# Reading an antibody interface on ACP phosphodiesterase

The surface this antibody covers is mostly helical and chemically mixed. Acidic side chains stand on one part of it and arginines on others, with nonpolar patches between. The target is ACP phosphodiesterase from Cyanobacteriota, and the binder is an antibody Fv, a heavy and a light variable domain. Every structure and every outcome below is computed; none is measured.

Target sequence: MNYLAHLYLSDGSPESMIGNLLGDFRKGLCEAQYSSAIRQGIVLHQQVDIFTDTHAIVRRSKQRMSPKFRRFAGIMLDVLYDHFLSKHWADYSQESLREFIDRAYDILLTHQAILPPLLQRAVPVMVDQDWLYSYRDLAGVDLTLRRIARRFKRETPLAQAIEELQNHYPALEADFQAFFPLLVQWVQEQPSEMTQNPTDNVHLS

Starting design, heavy and light chains: VH: EVQLVESGGVLVKPGGSLKLSCAASGFKLEDSYNSWVRQTPEKRLEWVATISISNGRIYYTDDVKGRFTVSRDNARNNLFLQMSHLRSEDTGIYYCSRRERGPKKDFWGRGTTLTVSS VL: DIQMTQSPTSLSVSVGETVTITCRISENIFDGLAWYQQKEGKSPQLLVYAADNLADGVPSRFSGSGSGTQYSLKINSLQSEDFGNYYCQHMGASIGTFGGGTKVEIK

Predicted starting complex, target first:
């Protein structure tokens, strides 16, 4: 899962959202400086990734990629599943996608100083370029994959991955629609050390 | 049609004060990032200030903090730059600009010229 | 603070030549870089955003590239209307630092 899904699966508090984003930035992270609520978000992020990566439906989605892209299938699907979440957002929240993303951006900018240095630099660009909202379009998916591809020292097929995703789009969408409700339910069933998880706004129609 | 028209640029003595205006039409200022950018006589572009979409947060370059204030009148669709303690280094053409989230296109006014000279 | 170094400061070129302008930034800006063109007597106009995306209406002879701390603008087969000043800009939330500019003039 990518940024949007992890933010969505948080408990809606600023601390949970921050913790769920920090899960991708664990290298060199000093967790002792963070509150218990933030650390719980980091743990949830990891549990979501484990559940997702080991799930039979997600493995099926990865196997749809041609041999050229097999080593990058995880990255490609992380971005594409955020696109499907954006597309089907009304099935999962009463809050509009625009409102949710704006609230997440405000939380990140307000707490910028406590974020790891890499994330402190990335958040202003993420907000300015509207990364999270851009996922709703395949053009935004393509941009994101090309941005990731430029981080590799050697040329990778990721820069041309959008056509591969388009070729399998209906099947990958069906996989997401089968998988994501299971992930949402699994997250809601996870034990909390505290009994303060007001997660009432999810609808599975 | 999107338009931005700056006005109020004049000759001012050092230490003086001035208010620049930017009248916008064809879009709502509050739905975009609104910025002031100045161009020095040497043709350098210098970002001055921005009012953000989210919560109306206002950001200034360090050079102008405490001297310049941005405000916006949403009802009249006007952006303002109130300047005080003007210096010769503030001389230039002042543009207002409008930028959407995830900028695919931006719009700049024609600029208004401020000269700070004794 | 982010420091931006734009090079060259000026170019003297003929129509049909290929031009490359470079912008180096003191830290990783995550492709939050734009390129602007300013013709004499005009306001700046956006050419490229997010490092390599052409703005609406920009001819395909323009291209942006780069990542991290180094970015380039390329003009293939320069046309007479392409003479003017070019600027890179770091764009992040509400902060927008500009490079020093590059004057592209007729040889």
């Amino acid at each position: 899962m990518n940024y949007l899904a992890h933010l969505y699966l948080s408990d809606g508090s600023p601390e949970s959202m921050i913790g769920n984003l920090l899960g991708d930035f664990r290298k060199g992270l000093c967790e002792a400086q963070y509150s218990s609520a933030i650390r719980q978000g980091i743990v949830l992020h990891q549990q979501v990734d484990i559940f997702t990566d080991t799930h039979a439906i997600v493995r099926r989605s990865k196997q749809r990629m041609s041999p050229k892209f097999r080593r990058f299938a995880g990255i490609m699907l992380d971005v594409l599943y955020d696109h499907f979440l954006s597309k089907h957002w009304a099935d999962y929240s009463q809050e509009s996608l625009r409102e949710f993303i704006d609230r997440a951006y405000d939380i990140l900018l307000t707490h910028q100083a406590i974020l790891p240095p890499l994330l402190q630099r990335a958040v202003p660009v993420m907000v300015d370029q509207d990364w999270l909202y851009s996922y709703r379009d395949l053009a935004g998916v393509d941009l994101t994959l090309r941005r990731i591809a430029r981080r590799f020292k050697r040329e990778t097929p990721l820069a041309q991955a959008i056509e591969e995703l388009q070729n399998h789009y209906p099947a990958l969408e069906a996989d997401f629609q089968a998988f994501f409700p299971l992930l949402v339910q699994w997250v809601q069933e996870q034990p909390s050390e505290m009994t303060q998880n007001p997660t009432d706004n999810v609808h599975l129609s | 049609e999107v338009q931005l028209v700056e006005s109020g640029g004049v000759l001012v003595k050092p230490g003086g004060s001035l208010k620049l205006s930017c009248a916008a039409s064809g879009f709502k200022l509050e739905d975009s990032y609104n910025s002031w950018v100045r161009q020095t006589p040497e043709k350098r572009l210098e970002w001055v200030a921005t009012i953000s979409i989210s919560n109306g947060r206002i950001y200034y370059t360090d050079d102008v903090k405490g001297r310049f204030t941005v405000s916006r009148d949403n009802a009249r669709n006007n952006l303002f730059l109130q300047m005080s303690h003007l210096r010769s280094e503030d001389t230039g053409i002042y543009y207002c600009s409008r930028r959407e989230r995830g900028p695919k296109k931006d719009f700049w006014g024609r600029g208004t010229t401020l000269t700070v000279s004794s | 603070d982010i420091q931006m170094t734009q090079s060259p400061t000026s170019l003297s070129v003929s129509v049909g030549e290929t031009v490359t302008i470079t912008c180096r930034i003191s830290e990783n800006i995550f492709d939050g870089l734009a390129w602007y063109q300013q013709k004499e007597g005009k306001s700046p106009q956006l050419l490229v955003y997010a490092a390599d995306n052409l703005a609406d209406g920009v001819p395909s002879r323009f291209s942006g590239s780069g990542s991290g701390t180094q970015y380039s603008l390329k003009i293939n087969s320069l046309q007479s209307e392409d003479f003017g000043n070019y600027y890179c800009q770091h764009m992040g939330a509400s902060i927008g630092t500009f490079g020093g500019g590059t004057k592209v003039e007729i040889k």

Numbers run sequentially along each chain. In the starting model, the heavy chain faces target Asp102, Asp106 and Asp128 with Arg101, Arg57 and Arg99. The light chain brings Glu27 to target Arg121, and Asp31 and Asp52 to target Arg150. Light Phe30 lies against target Leu118, Ala122 and Trp131, while light Ala93 meets target Pro124. The starting design is the first parent.

## Light A50I/N53M

Problem: Both changes are in CDR-L2. Light Ala50 only grazes target Gln129 and Arg150, and light Asn53 lightly meets Leu143 and Arg146. What happens when both side chains become larger and more nonpolar?

Solution: The mutant is favored by the calculation and becomes the parent. Ile50 now rests against Gln129, and its backbone hydrogen-bonds to Arg147. Met53 has only slight contact with Leu143. The fuller contact at position 50 probably helps, though the two changes are not separated.

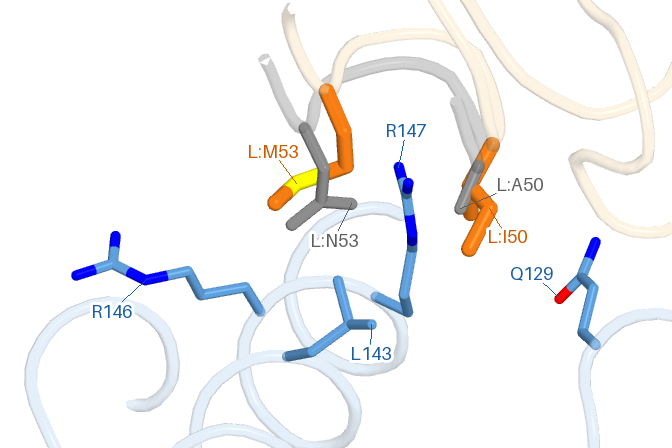
Light A50I/N53M beside target Gln129, Leu143, Arg146 and Arg147, with old side chains gray, new ones orange and target residues blue. These views use one predicted model apiece and draw its polar contacts as dashes; the text counts only contacts that most of the models share.

## Heavy R99F/light I50E

Problem: Heavy Arg99, in CDR-H3, forms a salt bridge with target Asp128. Light Ile50 covers Gln129 and has the backbone hydrogen bond to Arg147. Can an aromatic ring replace the first, and an acid the second?

Solution: The calculation strongly disfavors this mutant, so the parent stays. The model does not settle on a reliable binding arrangement, leaving no new contacts to interpret. Losing the positive charge opposite Asp128 is a likely part of the cause, but the pair cannot be divided.

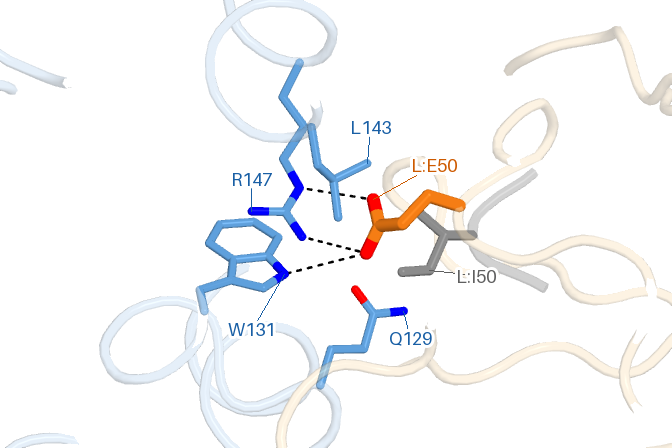
Light I50E, with target Gln129, Trp131, Leu143 and Arg147.

## Heavy R57K/P103L/light S94D

Problem: Heavy Arg57, in CDR-H2, forms a salt bridge with target Asp106, hydrogen-bonds to Thr110 and to the backbone of Asp106, and lies against Leu109. Heavy Pro103 (CDR-H3) lightly meets Asp128 and Gln129; light Ser94 (CDR-L3) lightly meets Asp128. Does keeping the charge at 57 suffice while the other two change?

Solution: This mutant is disfavored, and the parent is kept. Lys57 and Asp94 hold no lasting target contact, although Leu103 covers Asp128 and Gln129. Heavy Arg99 also loses its salt bridge with Asp128. Asp94 places negative charge near that acid, which may contribute; the three changes remain entangled.

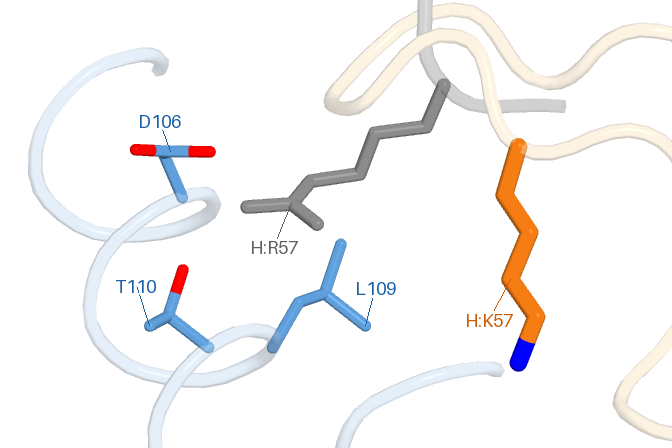
Heavy R57K, with target Asp106, Leu109 and Thr110.

## Heavy R101P/light D52T/G92P

Problem: Heavy Arg101, in CDR-H3, pairs with target Asp102 while lying against the like-charged Arg98. Light Asp52 (CDR-L2) forms salt bridges with Arg147 and Arg150. Light Gly92 (CDR-L3) lightly meets Pro124, Val125 and Asp128. What if both charges go and a proline enters at 92?

Solution: Strongly disfavored by the calculation, the mutant leaves the parent in place. Its binding arrangement is too uncertain to read. Removing charges that face opposite charges on the target plausibly costs predicted binding, but no single change can be blamed.

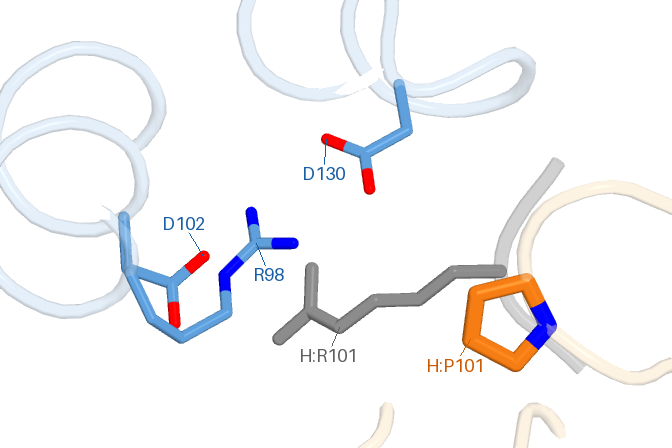
Heavy R101P, with the mutant laid onto the earlier design's pose and target Arg98, Asp102 and Asp130 drawn.

## Heavy G102Q/light G32I/Y49Q

Problem: Heavy Gly102, in CDR-H3, shares a backbone-to-backbone hydrogen bond with target Asp128. Light Gly32 (CDR-L1) lightly meets Val125 and Gln129, and light framework Tyr49 has no steady target contact. Is there room for larger side chains at the two glycines?

Solution: The answer from the calculation is strongly unfavorable, and the parent remains. Again no trustworthy pose emerges. Added bulk where glycine sits against the target may be the difficulty, though the change at Tyr49 came along too.

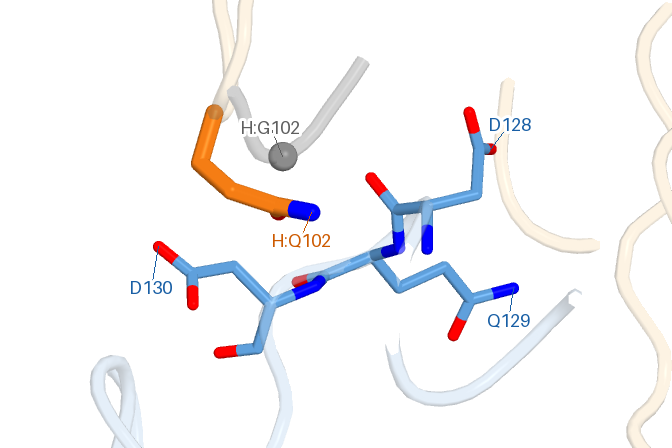
Heavy G102Q, with the mutant laid onto the earlier design's pose and target Asp128, Gln129 and Asp130 drawn.

## Light I50A/M91I

Problem: Light Ile50 covers target Gln129 and hydrogen-bonds through its backbone to Arg147. Light Met91, in CDR-L3, lightly meets Val125 and Asp128. How much does trimming one and reshaping the other matter?

Solution: The calculation neither favors nor disfavors the mutant, so the parent carries on. Ala50 gives up the contact with Gln129 but keeps the backbone bond to Arg147. Ile91 now lies against Asp128, and the backbone of light Asp31 bonds to Gln129. These gains may offset the lost contact.

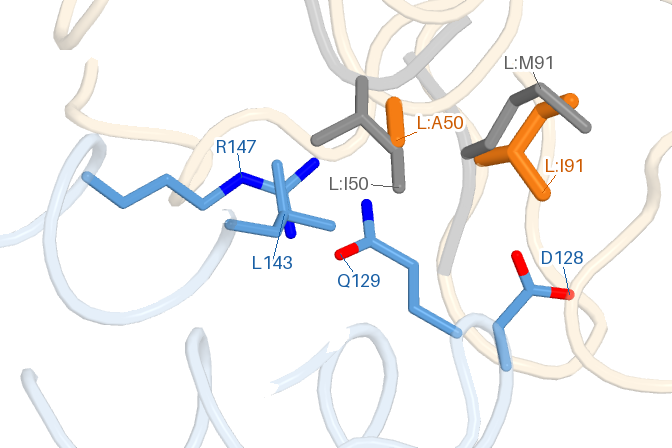
Light I50A/M91I, with target Asp128, Gln129, Leu143 and Arg147.

## Heavy R57L/light G92S

Problem: Heavy Arg57 still has its salt bridge with target Asp106, its hydrogen bonds there and to Thr110, and its contact with Leu109. Light Gly92 lightly meets Pro124, Val125 and Asp128. Can a nonpolar side chain stand in for that arginine while 92 gains a small polar one?

Solution: The mutant is favored and becomes the new parent. Leu57 merely grazes Leu109, but Ser92 settles against Pro124 and Val125. Heavy Asn55 moves its hydrogen bond from Asp106 to Thr110. The added contact from Ser92 may outweigh the lost polar ones; the model does not show which change matters more.

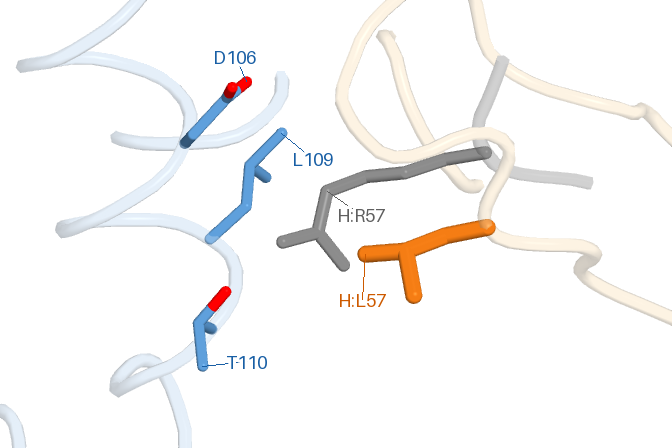
Heavy R57L, with target Asp106, Leu109 and Thr110.

## Light I50A/S92G/A93N

Problem: In the parent, light Ile50 covers target Gln129, and Ser92 lies against Pro124 and Val125. Light Ala93, also in CDR-L3, touches Pro124 and Val127 and shares a backbone-to-backbone hydrogen bond with Pro124. What follows if 50 and 92 shrink while 93 becomes larger and polar?

Solution: The mutant is disfavored, and the parent holds. Ala50 keeps only its backbone bond to Arg147, Gly92 lightly meets Arg121 and Pro124, and Asn93 has no steady contact. Light Glu27 also loses its salt bridge with Arg121. Polar Asn93 probably suits the nonpolar Pro124 and Val127 less well, but three changes share the result.

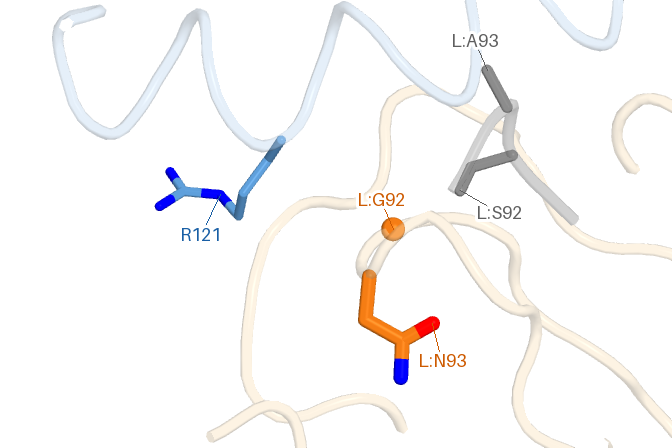
Light S92G/A93N, with the old binder laid onto the new pose and target Arg121 drawn.

## Light E27Y/A93G

Problem: Light Glu27, in CDR-L1, forms a salt bridge with target Arg121. Light Ala93 touches Pro124 and Val127 and bonds to Pro124 through its backbone. Can tyrosine replace the acid while 93 loses its methyl group?

Solution: The calculation strongly disfavors the pair, and the parent is unchanged. The new interface is not predicted reliably enough to describe. Loss of negative charge opposite Arg121 is a reasonable suspect, with the trimmed Ala93 another.

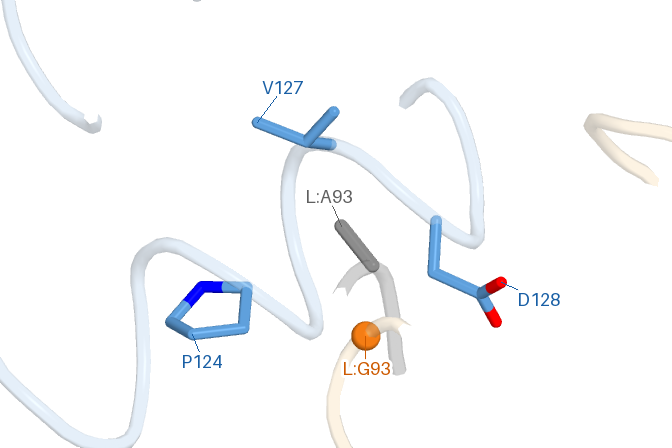
Light A93G, with target Pro124, Val127 and Asp128.

## Heavy S54R/light A93K

Problem: Heavy Ser54, in CDR-H2, hydrogen-bonds to target Asp106. Light Ala93 keeps its contacts with Pro124 and Val127 and its backbone bond to Pro124. What do two long, positively charged side chains do here?

Solution: Strongly disfavored, this mutant does not displace the parent. Arg54 only grazes Glu99 and Asp102, without a salt bridge. Lys93 loses the Pro124 and Val127 contacts, and its backbone bonds to Gln112 instead. A long charged side chain probably suits the nonpolar surface at 93 poorly, although Arg54 may also contribute.

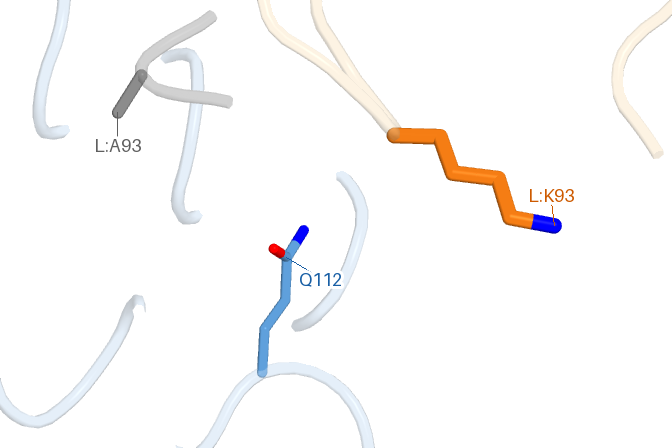
Light A93K, with the old binder laid onto the new pose and target Gln112 drawn.

## Heavy R101L/light S94K

Problem: Heavy Arg101 pairs with target Asp102, touches Asp130 and sits near the like-charged Arg98. Light Ser94 lightly meets Pro124. Would leucine at 101 relieve the like charge at little cost, with lysine at 94?

Solution: The mutant is strongly disfavored, and the parent stays. No dependable arrangement is predicted. Losing the charge opposite Asp102 likely matters more than relief from Arg98, but Lys94 prevents a clean reading.

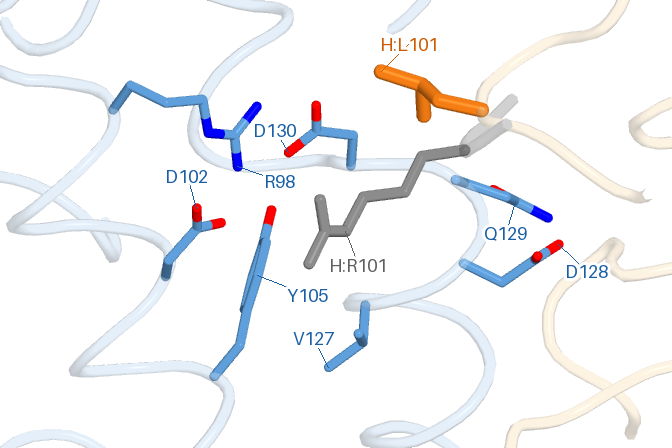
Heavy R101L, with the mutant laid onto the earlier design's pose and target Arg98, Asp102, Tyr105, Val127, Asp128, Gln129 and Asp130 drawn.

## Heavy Y33F/light A55G/M91V

Problem: Heavy Tyr33, in CDR-H1, lightly meets target Val127 and Asp128. Light Ala55 (CDR-L2) has no steady contact, and light Met91 lightly meets Asp128. What happens when the tyrosine loses its hydroxyl and the other two side chains shrink?

Solution: The calculation favors the mutant, which becomes the parent. Phe33 now lies against Asp128, Val91 lightly meets Val125 and Asp128, and Gly55 still makes no steady contact. Heavy Asn55 loses its bond to Thr110. Closer contact at Phe33 is the clearest gain, but the contacts do not fully explain the result.

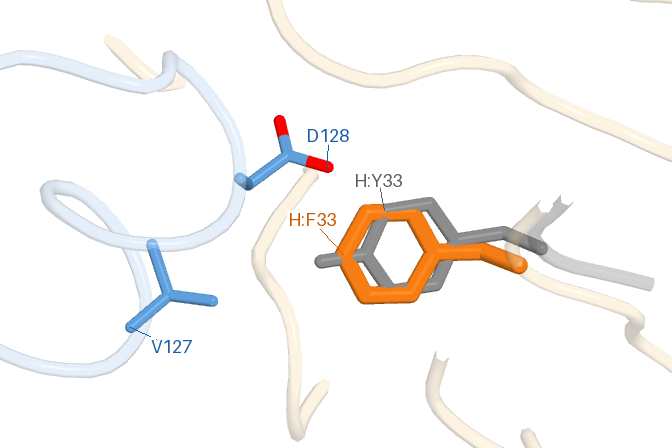
Heavy Y33F, with target Val127 and Asp128.

## Light I29L/D52G/S92Q

Problem: Light Ile29 (CDR-L1) lightly meets target Val125. Light Asp52 forms a salt bridge with Arg150, and light Ser92 lies against Pro124 and Val125. Can the site accept a reshaped 29, no side chain at 52 and a longer one at 92?

Solution: It is strongly disfavored by the calculation, so the parent remains. Leu29 reaches Arg121, Gly52 makes no steady contact, and Gln92 only grazes Arg121 and Val125. Light Ala93 also loses contact with Leu109 and Val127. The missing acid opposite Arg150 is one likely cost among three changes.

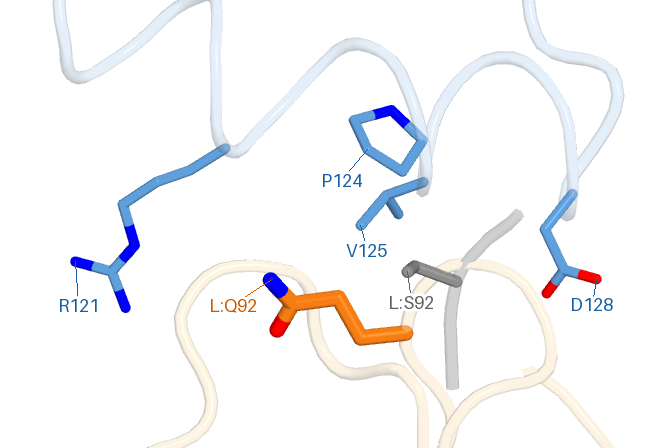
Light S92Q, with target Arg121, Pro124, Val125 and Asp128.

## Light M53N/I95T

Problem: In the parent, neither light Met53 (CDR-L2) nor light Ile95 (CDR-L3) has a steady target contact. Does making both polar change anything?

Solution: The mutant is judged about equal to the parent, which is retained. Asn53 and Thr95 make no steady contact either, which fits the small effect.

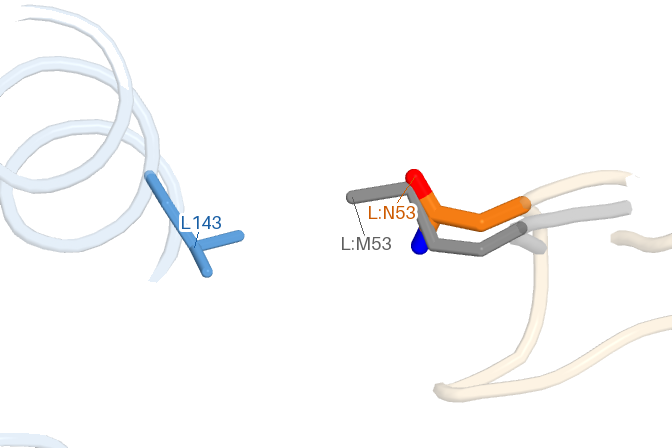
Light M53N, with target Leu143.

## Heavy S54D/R101G

Problem: Heavy Ser54 hydrogen-bonds to target Asp106. Heavy Arg101 pairs with Asp102 and lies against Arg98 and Asp130. What if 54 turns acidic and 101 loses its side chain?

Solution: The calculation strongly disfavors the mutant, and the parent stands. Its pose is not resolved with confidence. Asp54 would bring negative charge near Asp106, while Gly101 cannot pair with Asp102; either could contribute.

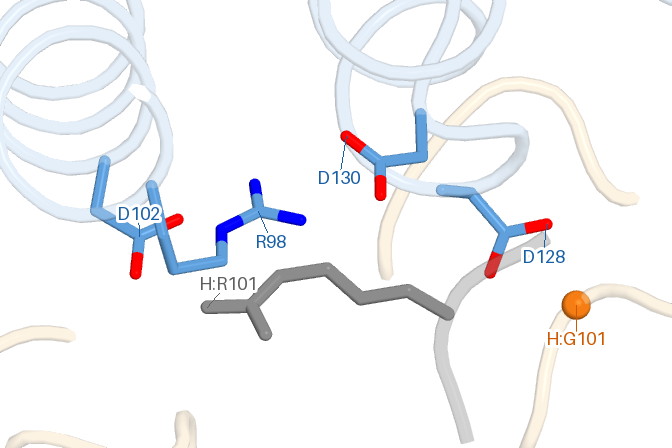
Heavy R101G, with the mutant laid onto the earlier design's pose and target Arg98, Asp102, Asp128 and Asp130 drawn.

## The design that remains

The best design is the heavy Y33F/light A55G/M91V mutant, which also carries light A50I/N53M and heavy R57L/light G92S. The calculation strongly favors it over the starting design, and its interface is predicted with confidence.

Final design, heavy and light chains: VH: EVQLVESGGVLVKPGGSLKLSCAASGFKLEDSFNSWVRQTPEKRLEWVATISISNGLIYYTDDVKGRFTVSRDNARNNLFLQMSHLRSEDTGIYYCSRRERGPKKDFWGRGTTLTVSS VL: DIQMTQSPTSLSVSVGETVTITCRISENIFDGLAWYQQKEGKSPQLLVYIADMLGDGVPSRFSGSGSGTQYSLKINSLQSEDFGNYYCQHVSASIGTFGGGTKVEIK

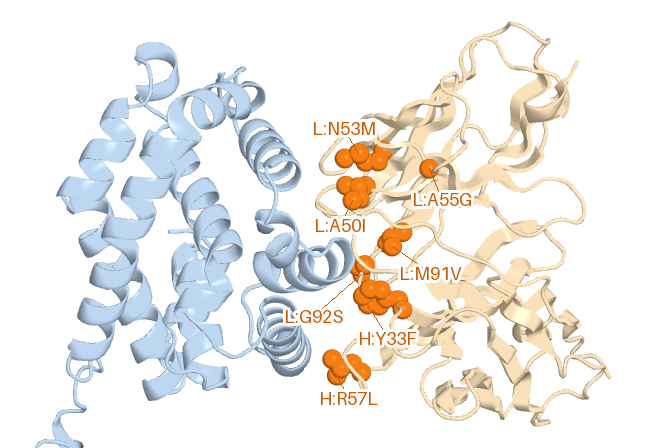
The whole final complex, with the target pale blue, the binder pale orange and side chains that differ from the start shown as orange spheres.

## What this target wants from a binder

The predictions favor matching charge to charge. Heavy Arg99 and Arg101 face target Asp128 and Asp102, while light Glu27 faces Arg121 and light Asp31 and Asp52 face Arg150. Every mutant that removes the charge at heavy 99 or 101, or at light 27 or 52, is strongly disfavored, though always alongside other changes. Light Asp31 is never tested. Charge is not needed everywhere: leucine is accepted at heavy 57, near target Leu109.

Between the charges, the site favors close, modest side chains. Light Phe30 covers the nonpolar patch around target Leu118 and Trp131, but is itself untested. Light Ala93 fits against Pro124 and Val127, and asparagine, glycine and lysine there all appear in disfavored mutants. Serine at light 92 looks suitable; glycine, proline and glutamine look less so, with companion changes clouding each comparison. Heavy Phe33 belongs to a favored combination, and heavy Ser54 seems safer than arginine or aspartate.

Avoid bulk at heavy Gly102 and light Gly32, with the caution that they were changed together. Light 53 appears tolerant, and light 50 accepts isoleucine or alanine more readily than the evidence supports glutamate. These are preferences of a model, and whether any of these antibodies binds remains unknown.